Student: What surface of the target does this nanobody cover?

Tutor: The target is a DUF4314 domain-containing protein from Schlesneria, and the binder lies across several strands and neighbouring loops, where hydrophobic and charged side chains mingle. Every structure and outcome here is a prediction, with no binding measurements behind it.

Student: The target sequence is: MARKKASGGLEGKRIRVRDGVTSPEFADVSFGGWTGVVTEVTGKPPSLKLVIEWDGETLGKMPRDYVTRCESQQLFYQMACLNEADVELLG

The starting binder is: QVQLQESGGGLVQPGGSLRLSCAASGTDNRLVAVGWYRQAPGKERELVASIISRDKLNYAESVEGRFTISRDNVKNTLYLQMNSLKPEDTAMYYCRDYVDPSWGQGTQVTVSS

Numbering runs sequentially along each chain, not by an antibody scheme. Replaced residues are always the binder's, and their partners are the target's.

The first mutant has N29D and V99I. N29 in CDR1 rests on T42 and hydrogen-bonds to the G43 backbone; V99 in CDR3 lies against K49 and C81. Is it predicted to bind better than the starting baseline?

Tutor: No, far worse. No reliable binding pose emerges. Aspartate loses asparagine's hydrogen-bond donor and isoleucine adds bulk, so either could be responsible.

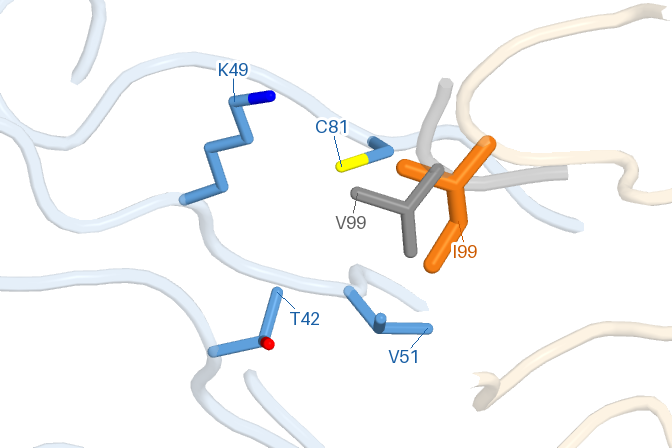
V99I near target T42, K49, V51 and C81, with the old side chain gray, the new one orange and target residues blue. Each close-up shows one of several predicted models, with close polar atoms joined by dashes; the text goes by what most predictions agree on, which may be fewer bonds.

Student: V32 in CDR1 touches E40 and T42, and S53 in CDR2 touches T39. Do V32Y and S53N make a better binder?

Tutor: No, a much worse one by prediction, with no dependable pose. Tyrosine may be too large, though the asparagine could also contribute.

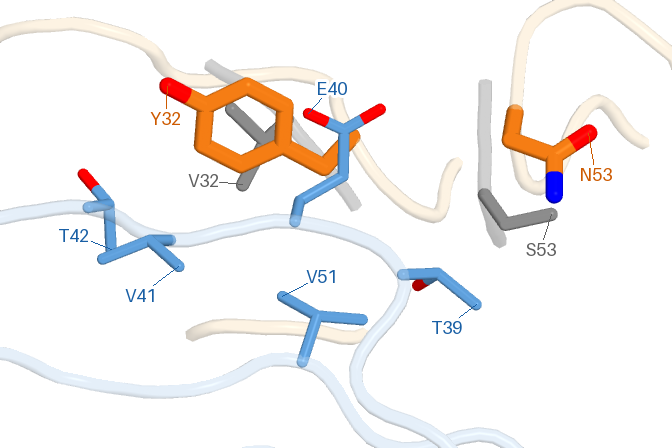
V32Y and S53N near target T39, E40, T42 and V51.

Student: R30 in CDR1 hydrogen-bonds to T42 through its backbone. Is binding diminished with R30D?

Tutor: No, predicted binding is enhanced, and this becomes the baseline. The backbone bond persists. Perhaps removing a positive charge helps near the target's lysines.

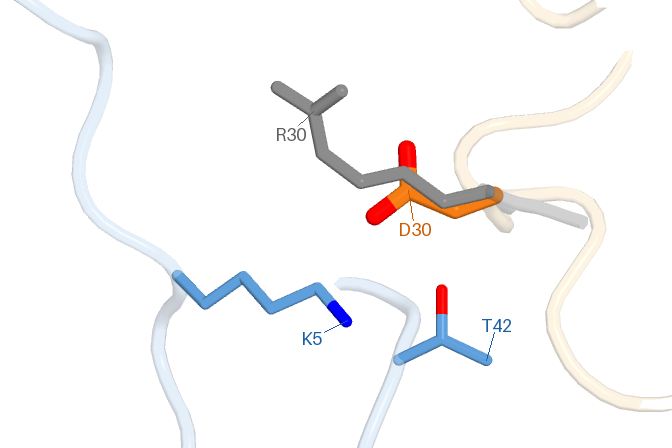
R30D near target K5 and T42.

Student: K56 in CDR2 forms a salt bridge with E53. Is the K56R mutant stronger or weaker?

Tutor: Neither; it is modelled on par, so the baseline stands. Arginine keeps the bridge, as its charge would suggest, though binder D28 loses its own to target K44.

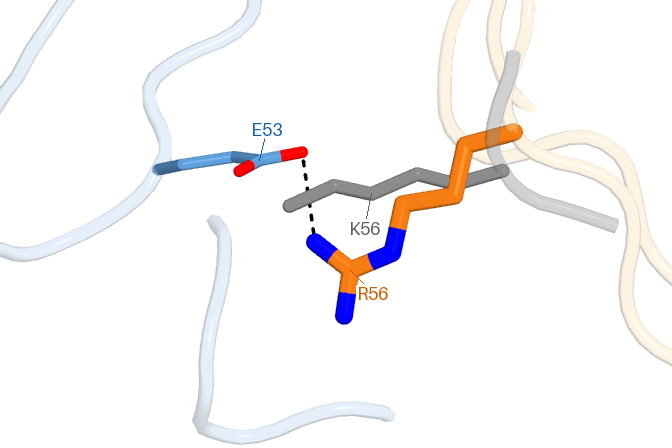
K56R beside target E53.

Student: N29 contacts T42 and G43, and Y98 in CDR3 leans on F76. Are N29K and Y98F bad news for binding?

Tutor: Yes, very bad news in the prediction, which finds no convincing pose. Lysine might be repelled by the target's nearby K49, or tyrosine's hydroxyl might matter.

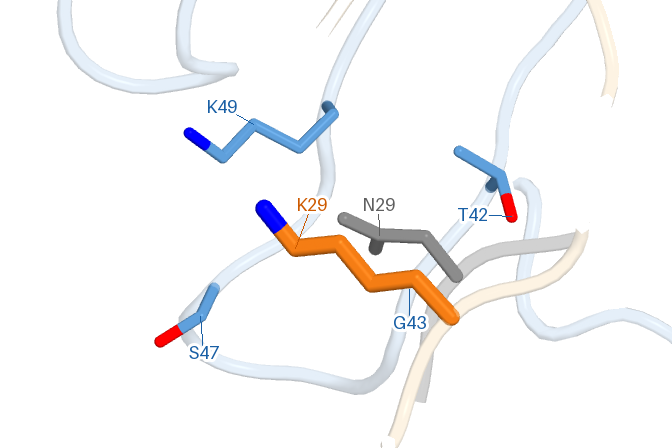
N29K, laid onto the earlier pose, near target T42, G43 and K49.

Student: R54 in CDR2 forms salt bridges with E11 and E40, while V99 touches K49 and C81. After R54H and V99M, does the binder hold on more or less avidly?

Tutor: Apparently neither; computed binding looks unchanged, and the baseline stays. Histidine hydrogen-bonds to E40, and methionine also reaches L82. The pose shifts, with CDR1 leaving target K44 for K49, so gains may offset losses.

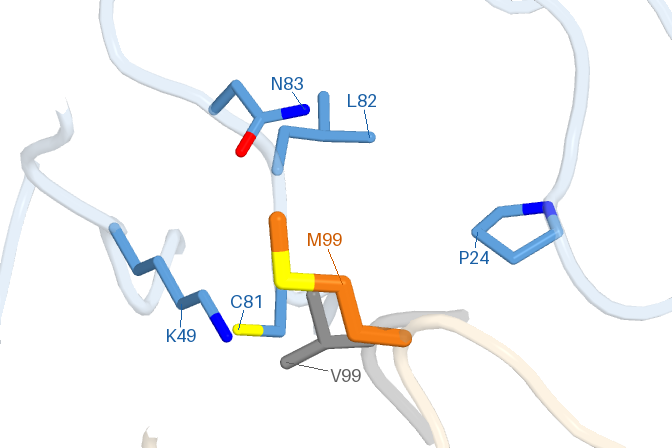
V99M near target K49, C81 and L82, with the old binder laid onto the new pose.

Student: R54 pairs with E11 and E40, and P101 in CDR3 only grazes E25. Does the binder do better with R54K and P101I?

Tutor: Yes, it is predicted to bind better, and both enter the baseline. Lysine keeps the E11 bridge and makes a backbone hydrogen bond with E40. Isoleucine settles against P24 and E25, and binder Y98 gains target L75. The extra packing may be what helps.

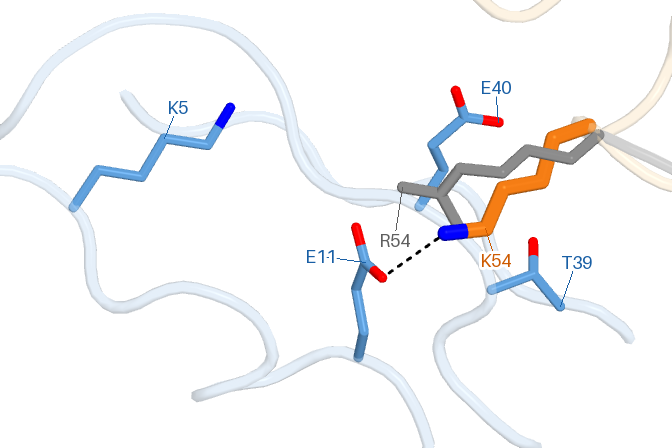
R54K near target E11 and E40.

Student: Y98 now touches L75 and F76, and V99 still meets K49 and C81. Do Y98H and V99M improve the binder?

Tutor: No, it is predicted to be far worse, without a trustworthy pose. Methionine was tolerated earlier, which casts suspicion on polar histidine against this greasy patch, but that was in another background.

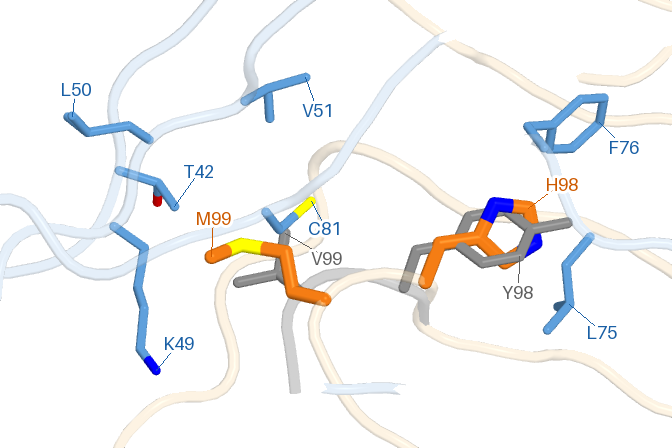
Y98H and V99M, laid onto the earlier pose, near target K49, L75, F76 and C81.

Student: S50 in CDR2 sits against F76. Is binding diminished by S50M together with V99P, at the K49 and C81 contact?

Tutor: Yes, greatly diminished in the model, and no pose is credible. Methionine could crowd F76, or proline could distort CDR3.

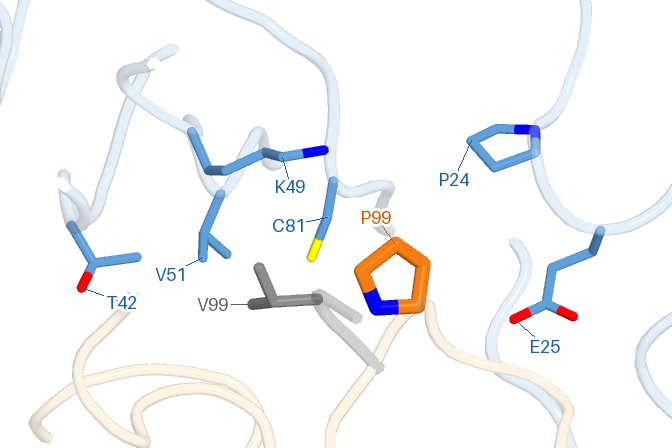
V99P, laid onto the earlier pose, near target K49, V51 and C81.

Student: K54 bridges to E11 and has a backbone bond with E40. Is the reversal K54R stronger or weaker?

Tutor: Neither, about level by prediction, so lysine stays. Arginine keeps both interactions and also rests on E40. Either positive side chain seems to serve, which points to P101I as the source of the earlier gain.

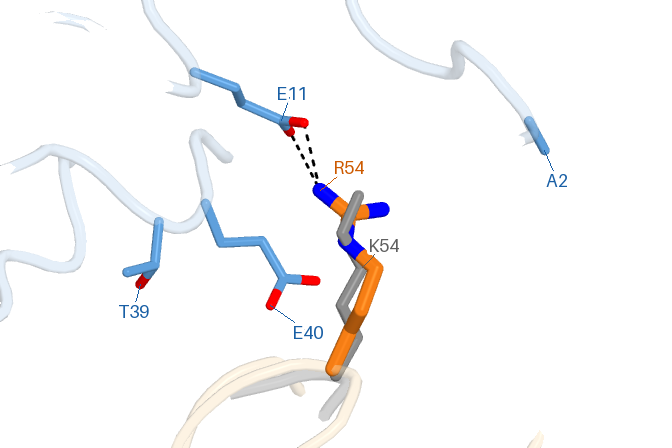
K54R near target E11 and E40.

Student: I52 in CDR2 lies on F76 and M79. Is I52W bad news?

Tutor: No, computed binding is much the same, and isoleucine stays. Tryptophan adds A80, but binder L47 and S50 lose their packing on target F76, and Y37 on Q74. It seems to trade one set of contacts for another.

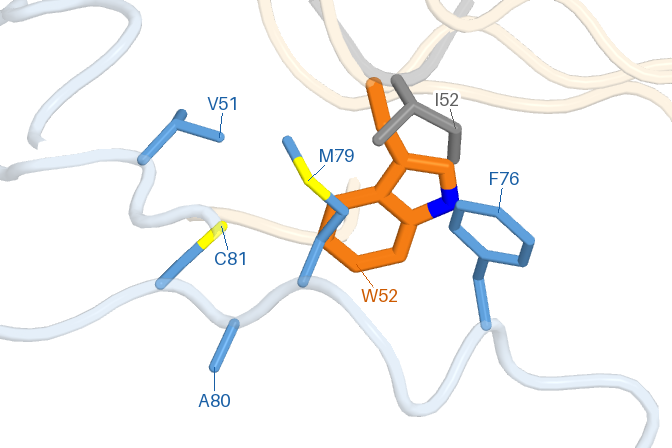
I52W near target F76, M79 and A80.

Student: V32 touches E40 and T42. After V32I, is binding more or less avid?

Tutor: Less avid, the prediction suggests. Isoleucine keeps both partners and reaches V51, so the contacts don't explain the loss. A tight space would fit both this and the tyrosine mutant.

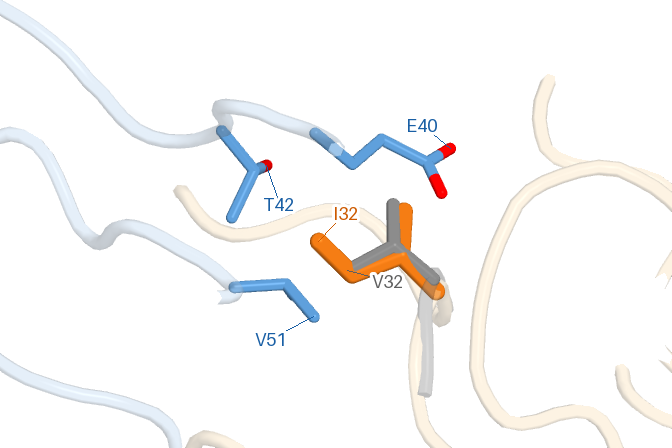
V32I near target E40, T42 and V51.

Student: D30 hydrogen-bonds to T42 through both backbone and side chain, and I52 touches F76 and M79. Is binding better with D30M and I52Q?

Tutor: No, it is predicted to be about the same, leaving the baseline in place. Methionine keeps the backbone bond, glutamine keeps both partners, and binder A33 meets target V51. Position 30 apparently need not be acidic.

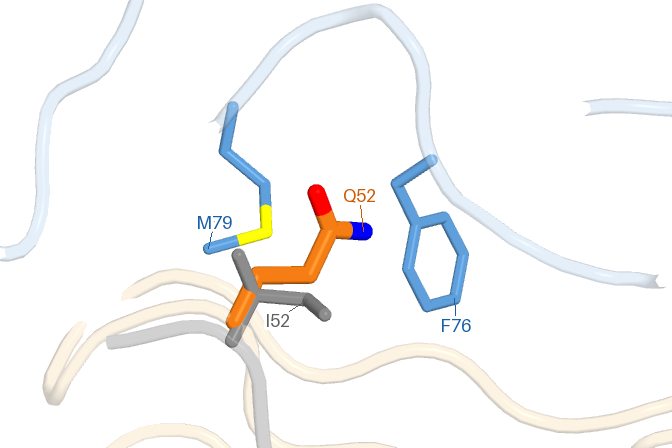
I52Q beside target F76 and M79.

Student: S50 rests against F76. Does S50A make a better binder?

Tutor: Yes, by prediction it does, and it joins the baseline. Alanine still touches F76, while binder N58 gains target F76 and binder R96 gains L75. Shedding a hydroxyl probably suits the aromatic ring and allows a closer fit.

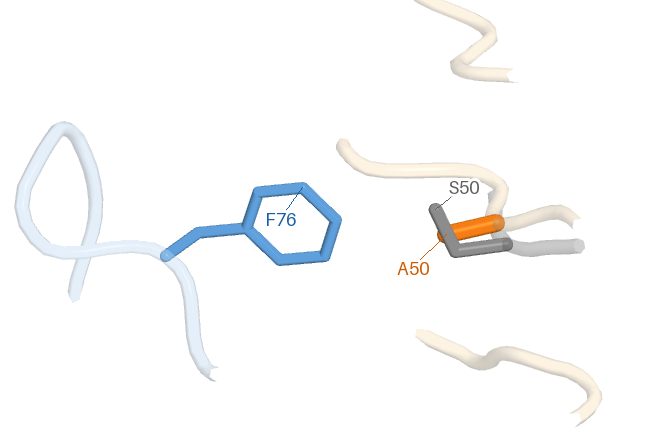
S50A beside target F76.

Student: R96 in CDR3 forms a salt bridge with E25 and touches L75; I101 covers P24 and E25. Is binding diminished with R96W and I101M?

Tutor: Yes, predicted binding falls. Tryptophan finds no stable partner, methionine keeps only P24, and binder Y98 loses target L75. Letting go of E25 at both positions is a plausible cause.

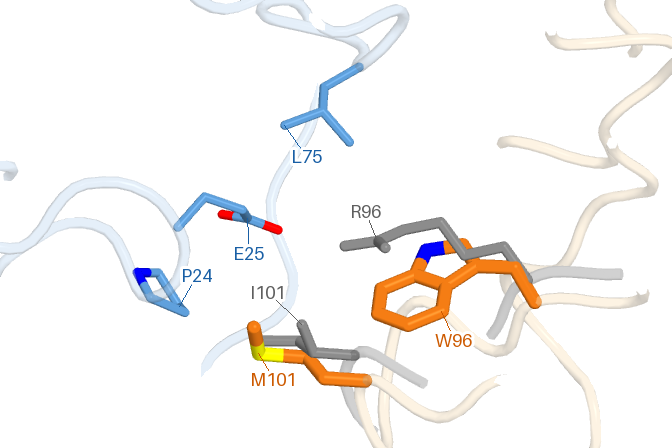
R96W and I101M near target P24, E25 and L75.

Student: A33 in CDR1 only brushes V51, M79 and C81, and D100 in CDR3 has no lasting contact. Is the mutant with A33W and D100E stronger or weaker?

Tutor: Stronger in the model, so both are carried forward. Tryptophan spreads over V51, F76, M79, A80 and C81, while glutamate still has no steady partner. Binder R71 loses its bridge to target E40, and R96 loses L75. Filling a hydrophobic hollow is the likely benefit, although neither replacement appears alone.

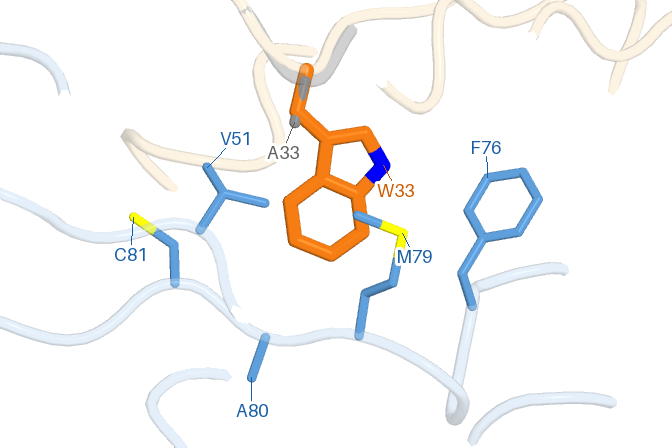
A33W among target V51, F76, M79, A80 and C81.

Student: V99 still lies against K49 and C81. Is V99L bad news?

Tutor: Yes, predicted binding drops sharply. Leucine touches the same two residues, so contacts offer no explanation. Shape may matter, as the only tolerated mutant with a change here, carrying methionine, came with a shifted pose.

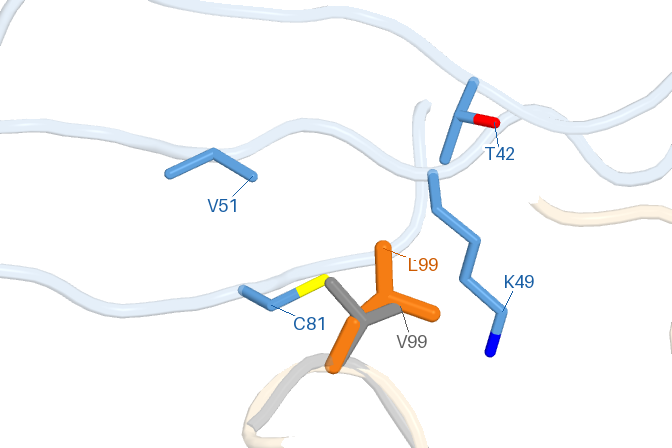
V99L near target K49 and C81.

Student: Y98 rests on L75 and F76. After Y98I, is binding more or less avid?

Tutor: Much less avid, the model suggests. Isoleucine only skims E25 and L75. Binder W33 loses target C81, A50 loses F76, and L47 loses its backbone bond to Q74. Tyrosine's broad ring probably helps seat the whole interface.

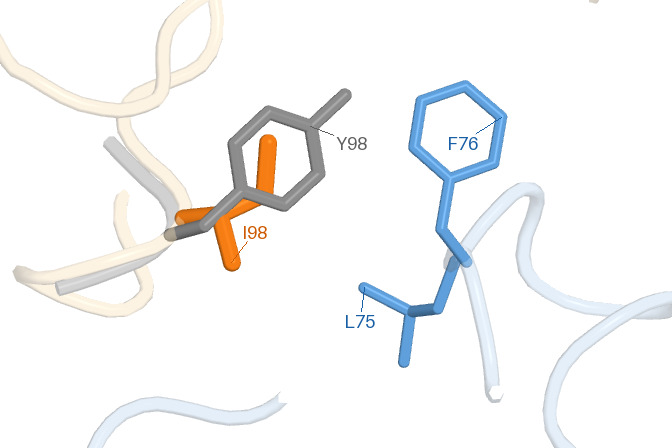
Y98I near target L75 and F76.

Student: Which design is best overall?

Tutor: The one with R30D, A33W, S50A, R54K, D100E and P101I. It is predicted to bind far better than the start, with a confidently modelled interface.

Its sequence is: QVQLQESGGGLVQPGGSLRLSCAASGTDNDLVWVGWYRQAPGKERELVAAIISKDKLNYAESVEGRFTISRDNVKNTLYLQMNSLKPEDTAMYYCRDYVEISWGQGTQVTVSS

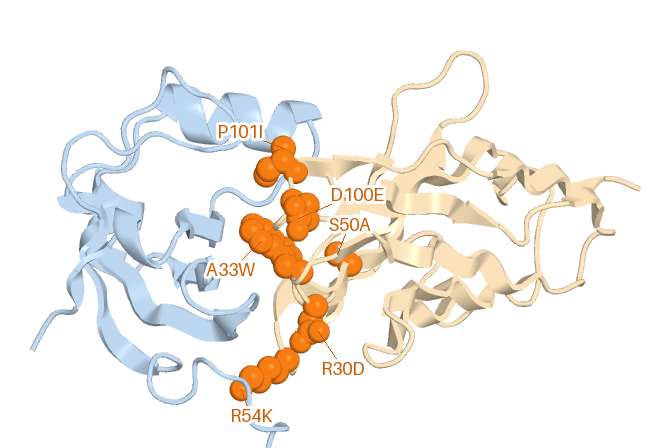
The final complex, target pale blue and binder pale orange, with side chains that differ from the start as orange spheres.

Student: So what does this target want from a binder?

Tutor: The predictions favor close hydrophobic coverage of its patch at V51, L75, F76, M79 and C81. On the binder, that means tryptophan at 33, tyrosine at 98 and a small alanine at 50, with framework Y37 and L47 holding target Q74.

Around the edge, they favor isoleucine at binder 101 against target P24 and E25, arginine at 96 for E25, and lysine or arginine at 54 for E11. Binder N29 and the backbone at 30 hold target T42 and G43.

Binder positions 52 and 56 look more forgiving. The predictions argue against arginine at 30, enlarging the valines at 32 and 99, and giving up the tyrosine at 98. Extra bulk appears to pay only where the target leaves room for it.